User: The target is an SRPBCC domain-containing protein from Alphaproteobacteria.

Target sequence: MKDIEISRTLGYPREMVWHALTDSGQLAAWLMPNDFRPEVGHRFTFTTKPAPGFDGIVRCEVLELSPPERLVISWRGGGLDTRVSFDLAETDEGTRLTLRHSGFAGLSNVIPRIALGFGWKDLLWKKLPGHLGAAGQSAPVAN

Starting nanobody, numbered sequentially along the chain: QVQLQESGGGLVQAGGSLRLSCAASGNTSGIKMMGWYRQAPGKEREFVAAINSGGRAFYADSVKGRFTISRDNAKNTVYLQMNSLKPEDTAVYYCASGGRRYWGQGTQVTVSS

Predicted structure:
Amino acid sequence: MKDIEISRTLGYPREMVWHALTDSGQLAAWLMPNDFRPEVGHRFTFTTKPAPGFDGIVRCEVLELSPPERLVISWRGGGLDTRVSFDLAETDEGTRLTLRHSGFAGLSNVIPRIALGFGWKDLLWKKLPGHLGAAGQSAPVAN
Amino acid sequence: QVQLQESGGGLVQAGGSLRLSCAASGNTSGIKMMGWYRQAPGKEREFVAAINSGGRAFYADSVKGRFTISRDNAKNTVYLQMNSLKPEDTAVYYCASGGRRYWGQGTQVTVSS
């Protein structure tokens, strides 16, 4: 089963995008309520709406943390035992974010994998940029 | 290739102000986001501020409300107005392109108590 891989350029400094991925309050604003801490080995959860076969709790562990460029977490719940990686590269426009969600296996993962593909696209194209736009701080600008 | 040249650094008393400039020359057509970074002795280089091609500014929390970044696209120049300076703002300030592909040589800012 193919991994989910989504890449896009965000018009924000890498440090801002990194903080949006590694601050619990920011993650709650664009992704899901959580108790994330930026510490390898930290176990945490994301909480969302339950569904048949899924109690609404994604159980995670921070597997890799290389500030400000790479975060890897485990992603367990609803029959999934997977990993999500976020990679940030600086570009002339801002930051290229690449998300890869991997480890989908078996027929029980087909429907969740499809749903997550749409969900991650909405989050990265709409929710995260919307959050960064609202949280982006402009001092009074003198041009 | 692009050359970045900072200017405007110096010695200033706490509470004072300085204005840094970064002039870009060479093949500047691909440069979009520009930023300022600083490095204090014994510390890693840290983000200060950035401005995109449309003029939107972004700031590190430690400088919000005190520093203002701006750009003049006609002159290929980016400015950093630094107000209410504190001794902890003492550092070499570097201008960089968005991909950090091009850096200036740095300009020293020293804030005395």

Expert: All structures and binding changes here are computational predictions, not measurements.

User: What do G30F and K32Y do together in CDR1?

Expert: Predicted affinity is much lower. In the parent, Gly30 only grazes target Asp92, while Lys32 lies against target Glu93 and forms a salt bridge with it. The variant cannot be placed reliably on the target. Losing the charge pair or adding two bulky rings could be responsible, but their effects cannot be separated.

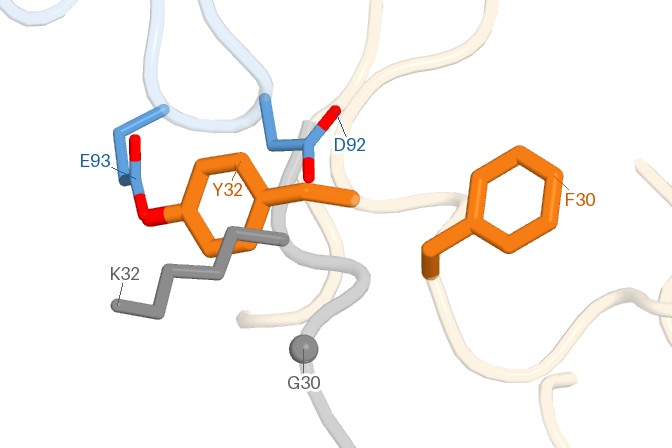
G30F and K32Y near target Asp92 and Glu93, with old side chains in gray, new ones in orange and target residues in blue. The close-ups each come from a single predicted structure, whose polar contacts are dashed; the text counts only contacts that most of the models share.

User: How about G30N with R56L in CDR2?

Expert: The predicted effect is negative. Asn30 stays marginal to target Asp92. Arg56 hydrogen-bonds to target Tyr12 and the Gly133 backbone, whereas leucine has no polar side-chain group and rests against target Gln137. The lost bonds are a plausible cause, though neither substitution is isolated.

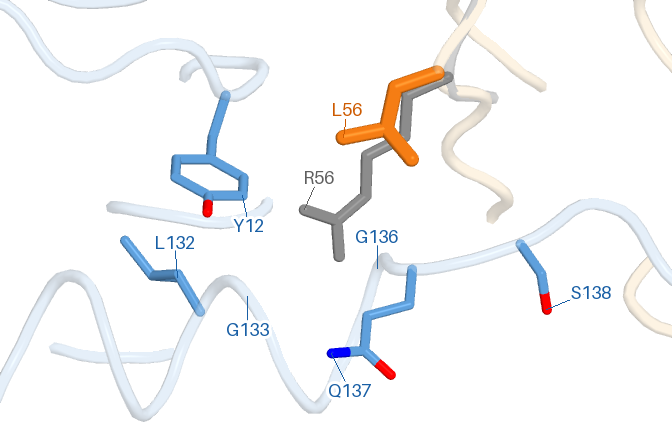
R56L with target Tyr12, Gly133 and Gln137.

User: And G55S with F58Y, both in CDR2?

Expert: This pair lowers predicted affinity. Tyr58 keeps the phenylalanine's contacts with target Tyr12, Pro13 and Met16 and adds Gly136. Position 55, previously without a stable partner, gains a backbone hydrogen bond to target Ala139. Binder Ala50, Ile51 and Arg56 also gain interactions, so the contacts do not explain the decline.

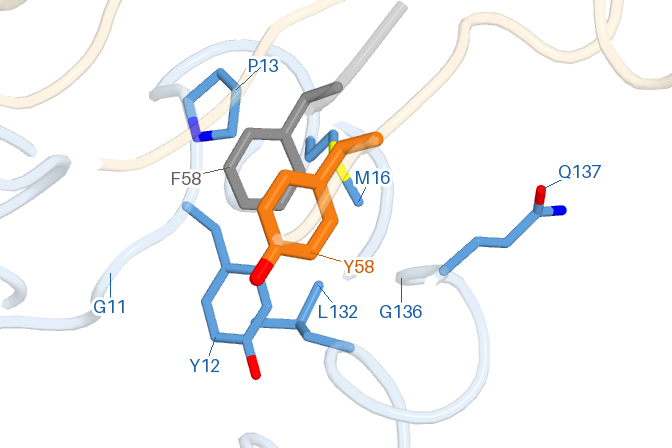
F58Y with target Tyr12, Pro13, Met16 and Gly136.

User: What does G30E do alone?

Expert: Predicted affinity is about the same. Like glycine, glutamate only brushes target Asp92, which suggests that this CDR1 position is too peripheral for the charge to matter much. The starting design remains the parent.

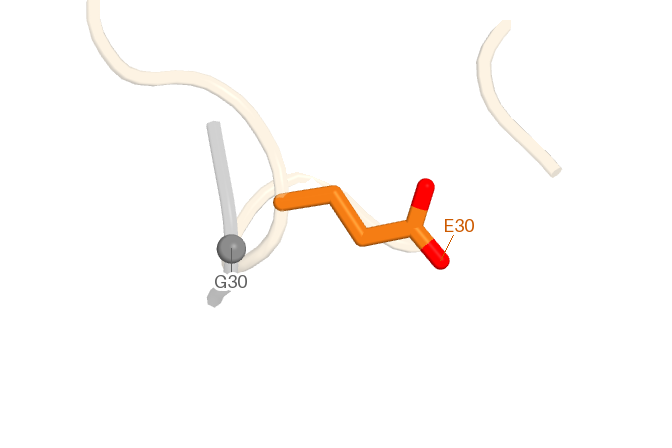
G30E, with no target residue close enough to be drawn.

User: What if F58Y comes with G99P in CDR3?

Expert: The predicted effect is positive, and this variant becomes the parent. Gly99 makes a backbone hydrogen bond with target Thr91; proline instead fits against target Glu90, Thr91 and Asp92, and its ring may stiffen the binder loop. Tyr58 retains the contacts with target Tyr12, Pro13 and Met16 and hydrogen-bonds to the Gly11 backbone.

The pose also shifts. Binder Ser53 gains hydrogen bonds to target Glu93, Arg56 leans on target Tyr12 but loses its bond to Gly133, and binder Met33 leaves target Tyr12 and Gly94. This comparison alone cannot credit either substitution.

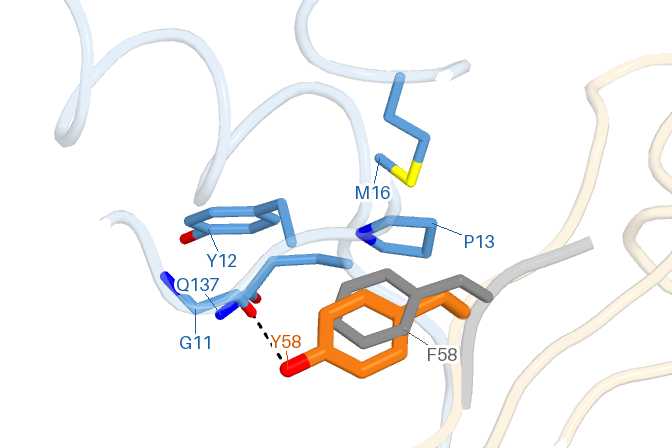
F58Y with target Gly11, Tyr12, Pro13 and Met16.

User: From that parent, what about R56K and Y58M?

Expert: Predicted affinity is lower. The nanobody adopts a different pose, with Lys56 contacting target Ala135, Gly136 and Ser138 instead of Tyr12. Met58 touches target Met16 and His19, giving up the ring's contacts with Gly11 through Pro13. Both positions leave that target loop, which may account for the loss.

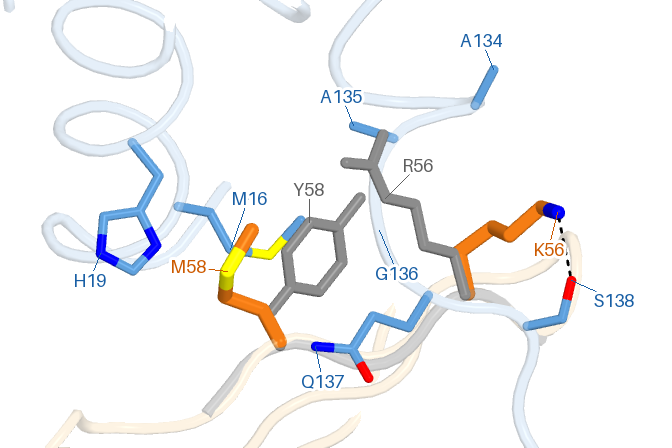
R56K and Y58M near target Met16, His19, Ala135 and Ser138, with the old binder laid onto the new pose.

User: Does Y59W in CDR2 change anything?

Expert: The predicted effect is neutral, so Tyr59 stays. Tyrosine skims target Ser138, and tryptophan skims target Gly136 and Gln137. The larger ring apparently finds little extra surface to cover.

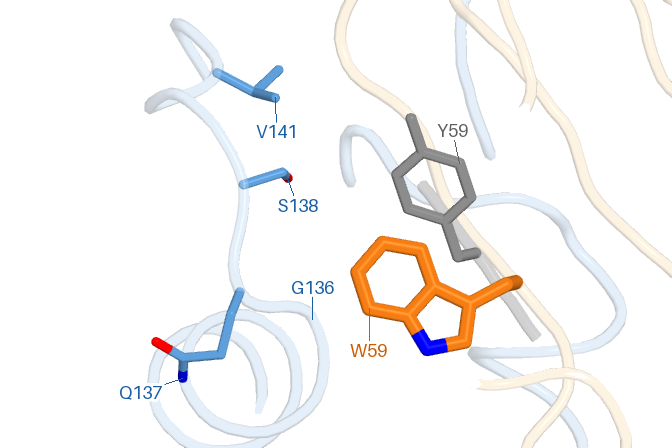
Y59W with target Gly136, Gln137 and Ser138.

User: What happens with Y58D?

Expert: Predicted affinity is far lower. The tyrosine's hydrogen bond and its packing against target Gly11, Tyr12, Pro13 and Met16 disappear, and Asp58 meets target Ile114 in another pose. A short, charged side chain is probably a poor match for the largely nonpolar patch that the ring covers.

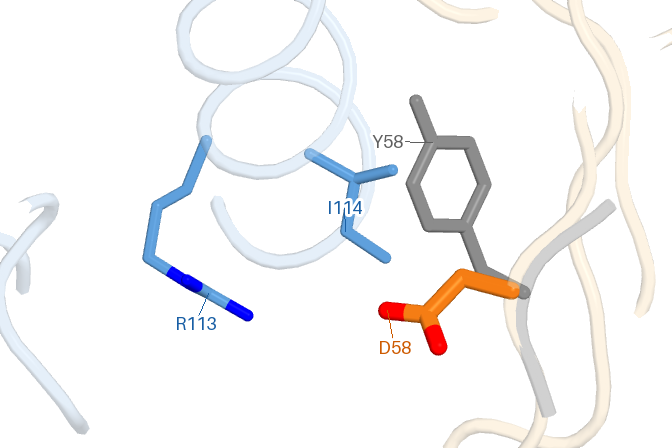
Y58D near target Arg113 and Ile114, with the old binder laid onto the new pose.

User: How does S53I with Y58F fare in CDR2?

Expert: The predicted effect is strongly negative. In the parent, Ser53 hydrogen-bonds to target Glu93 through both backbone and side chain, and Tyr58 bonds to the backbone of target Gly11. Each substitution removes a hydroxyl, but no dependable pose emerges to show which loss matters.

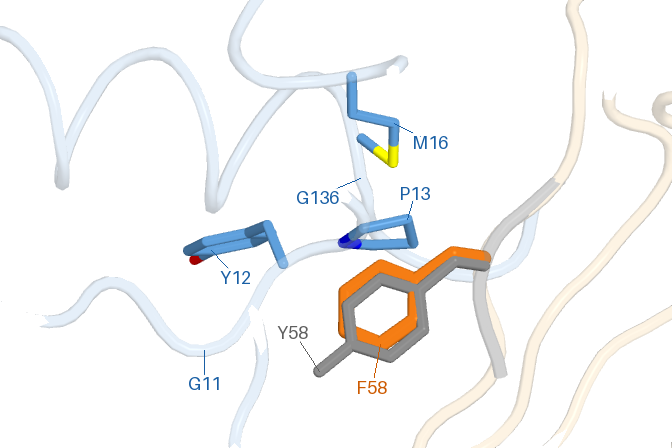
Y58F with target Gly11, Tyr12, Pro13 and Met16.

User: And S53E with Y58H at the same positions?

Expert: Predicted affinity is roughly unchanged, and the parent is kept. The nanobody sits differently: Glu53 loses the bonds to target Glu93 and scarcely reaches Gly133, while His58 contacts target Met16 and hydrogen-bonds to His19. The new arrangement may compensate, so this says little about how either residue would suit the parent's pose.

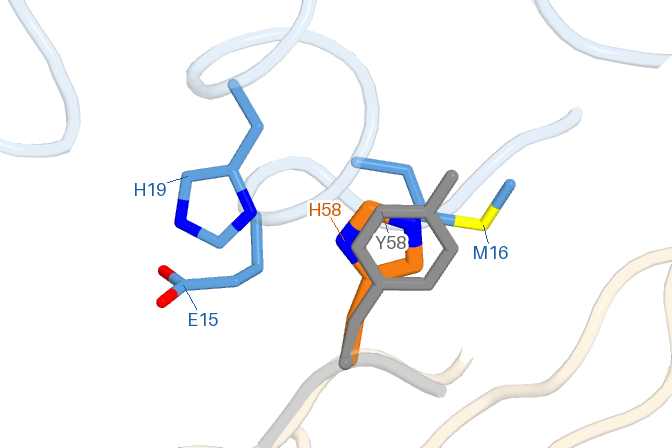
Y58H near target Glu15, Met16 and His19, with the old binder laid onto the new pose.

User: What about G30S in CDR1?

Expert: It makes no appreciable difference to predicted affinity and is not carried forward. Glycine's faint contact with target Asp92 gives way to no consistent contact, again suggesting a position at the margin.

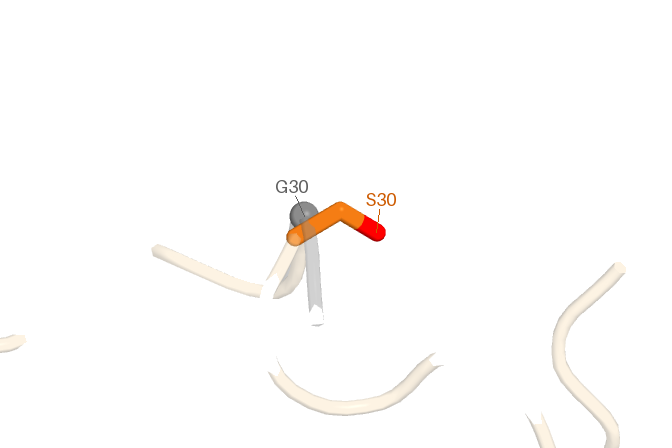
G30S, with no target residue close enough to be drawn.

User: What does N52M do in CDR2?

Expert: The predicted effect is neutral, and Asn52 stays. Asparagine hardly meets target Glu93, whereas methionine lies against target Met16 and Gly133 in a different pose. The new packing comes with a rearranged interface and no evident net benefit.

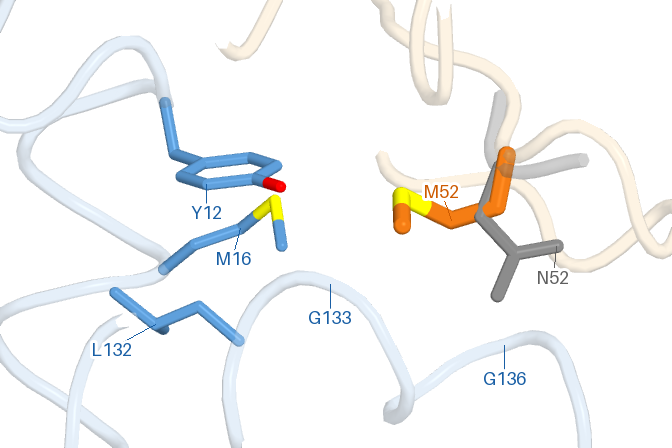
N52M near target Met16 and Gly133, with the old binder laid onto the new pose.

User: And Y58F by itself?

Expert: Predicted affinity is higher, making this the new parent. Phe58 gives up the bond to target Gly11 but still covers Tyr12, Pro13 and Met16, and binder Ala50 now meets target Pro13. The ring seems to be the useful part, with the hydroxyl perhaps costing more to bury than its bond repays.

This parent differs from the start only by G99P, which isolates the proline as beneficial. The result also points to S53I as the damaging member of the earlier pair with Y58F.

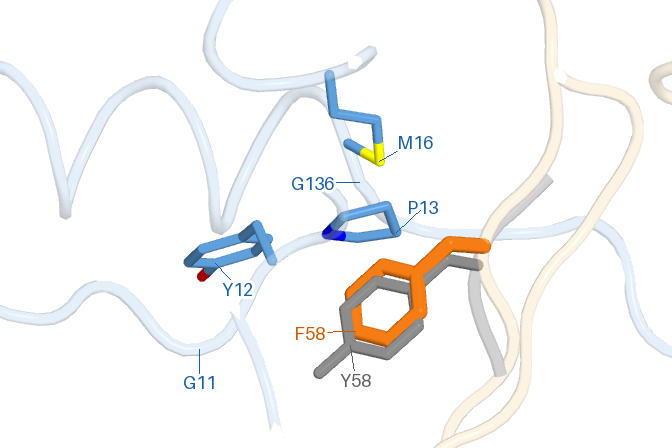
Y58F with target Gly11, Tyr12, Pro13 and Met16.

User: What is the effect of M33R in CDR1?

Expert: The predicted effect is sharply negative. Met33 links two target loops, packing against Pro13 and Glu93 while its backbone hydrogen-bonds to Asp92 and Glu93. Arginine makes only glancing contacts there, so its charged tip probably fits poorly in the space that methionine fills.

Elsewhere, binder Ala50 leaves target Pro13, and Arg100 loses its salt bridge to target Glu15. Binder Arg101 pairs with target Glu90, but also replaces Arg100 next to the positive charge of target Arg14.

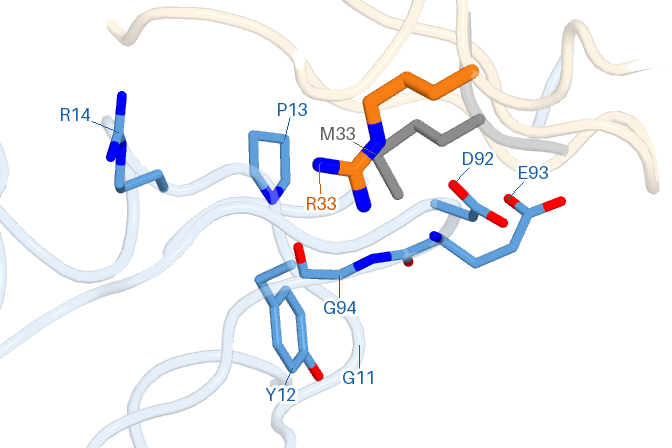
M33R with target Pro13, Arg14, Asp92 and Glu93.

User: How does F58E compare with the parent?

Expert: It has lower predicted affinity. The ring's contacts with target Tyr12, Pro13 and Met16 are lost, and Glu58 lies against target Ile114 in a different pose. As with aspartate, the likely reason is that a carboxylate is costly to bury on the original patch.

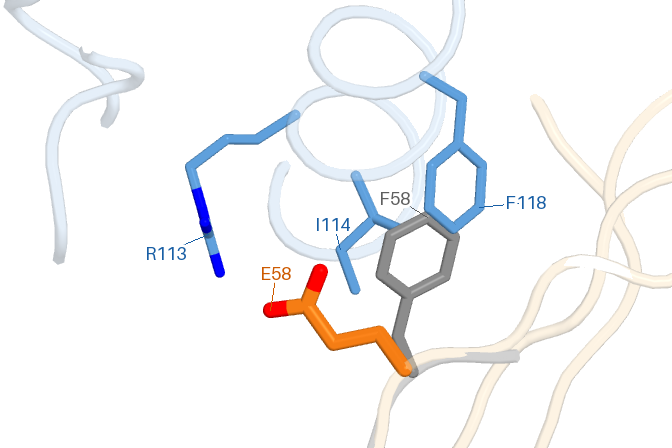
F58E near target Arg113, Ile114 and Phe118, with the old binder laid onto the new pose.

User: And F58G?

Expert: Predicted affinity is much lower. Without a side chain, position 58 keeps only a trace of contact with target Pro13 and Met16. As the pose shifts, binder Ile51 and Gly55 reach target Ala139 and binder Asn52 meets target Glu93, while Met33 loses its backbone bond to that glutamate. The scattered gains apparently cannot replace the ring.

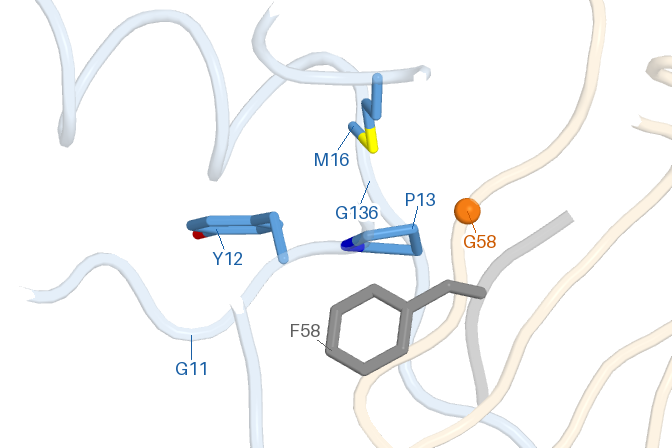
F58G with target Tyr12, Pro13 and Met16.

User: What about G98N in CDR3?

Expert: The predicted effect is positive, and the substitution is kept. Gly98 only brushes target Thr91 and Asp92, whereas asparagine hydrogen-bonds to the Thr91 backbone and rests against Asp92. A small, neutral amide plausibly suits this spot because it can bond to the backbone without adding negative charge beside an acidic stretch.

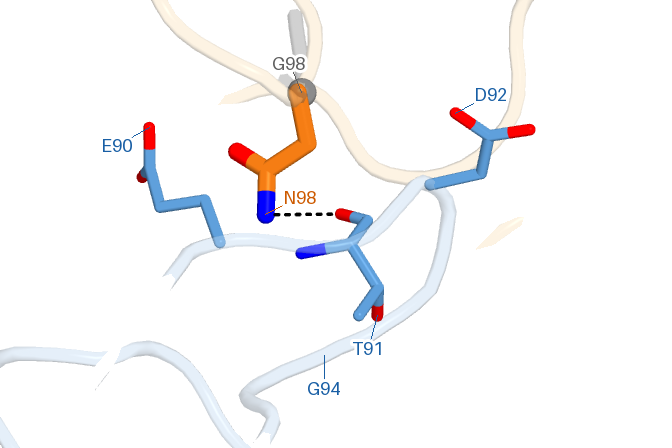
G98N with target Glu90, Thr91 and Asp92.

User: Which design is best overall?

Expert: The variant carrying G98N and G99P, whose predicted affinity is far higher than that of the start. Its interface is modelled with confidence, and position 58 is phenylalanine again.

Final sequence: QVQLQESGGGLVQAGGSLRLSCAASGNTSGIKMMGWYRQAPGKEREFVAAINSGGRAFYADSVKGRFTISRDNAKNTVYLQMNSLKPEDTAVYYCASNPRRYWGQGTQVTVSS

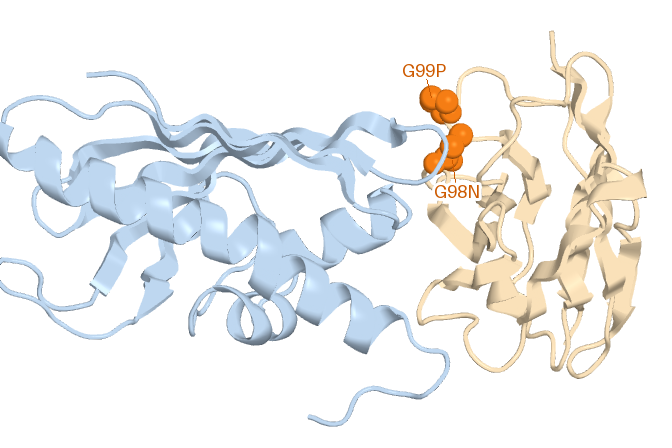
The final complex, with the target in pale blue, the binder in pale orange and the G98N and G99P side chains as orange spheres.

User: What does this target want from a binder?

Expert: The predictions favor a binder that covers the target's Tyr12, Pro13 and Met16 patch while engaging its acidic stretch from Glu90 to Glu93. On the patch, they favor an aromatic ring at binder position 58, with phenylalanine ahead of tyrosine. Binder Phe47 and Ala50 add packing against Pro13, and Arg56 lies against Tyr12. A flexible, nonpolar methionine at binder position 33 joins the two regions.

Along the acidic stretch, they favor a small hydrogen-bonding amide at binder position 98, proline at 99 and a small polar residue such as serine at 53. Binder Lys32 lies against target Asp92 and Glu93, and Arg100 forms salt bridges with target Glu15 and Glu90, although no variant isolates either basic residue.

The predictions argue against an acid or glycine at 58, arginine at 33, isoleucine at 53, and aromatic rings at 30 and 32 together. Replacing Arg56 also looks unfavorable, though that evidence comes only from paired substitutions. The single substitutions at 30, 52 and 59 leave predicted affinity about where it is.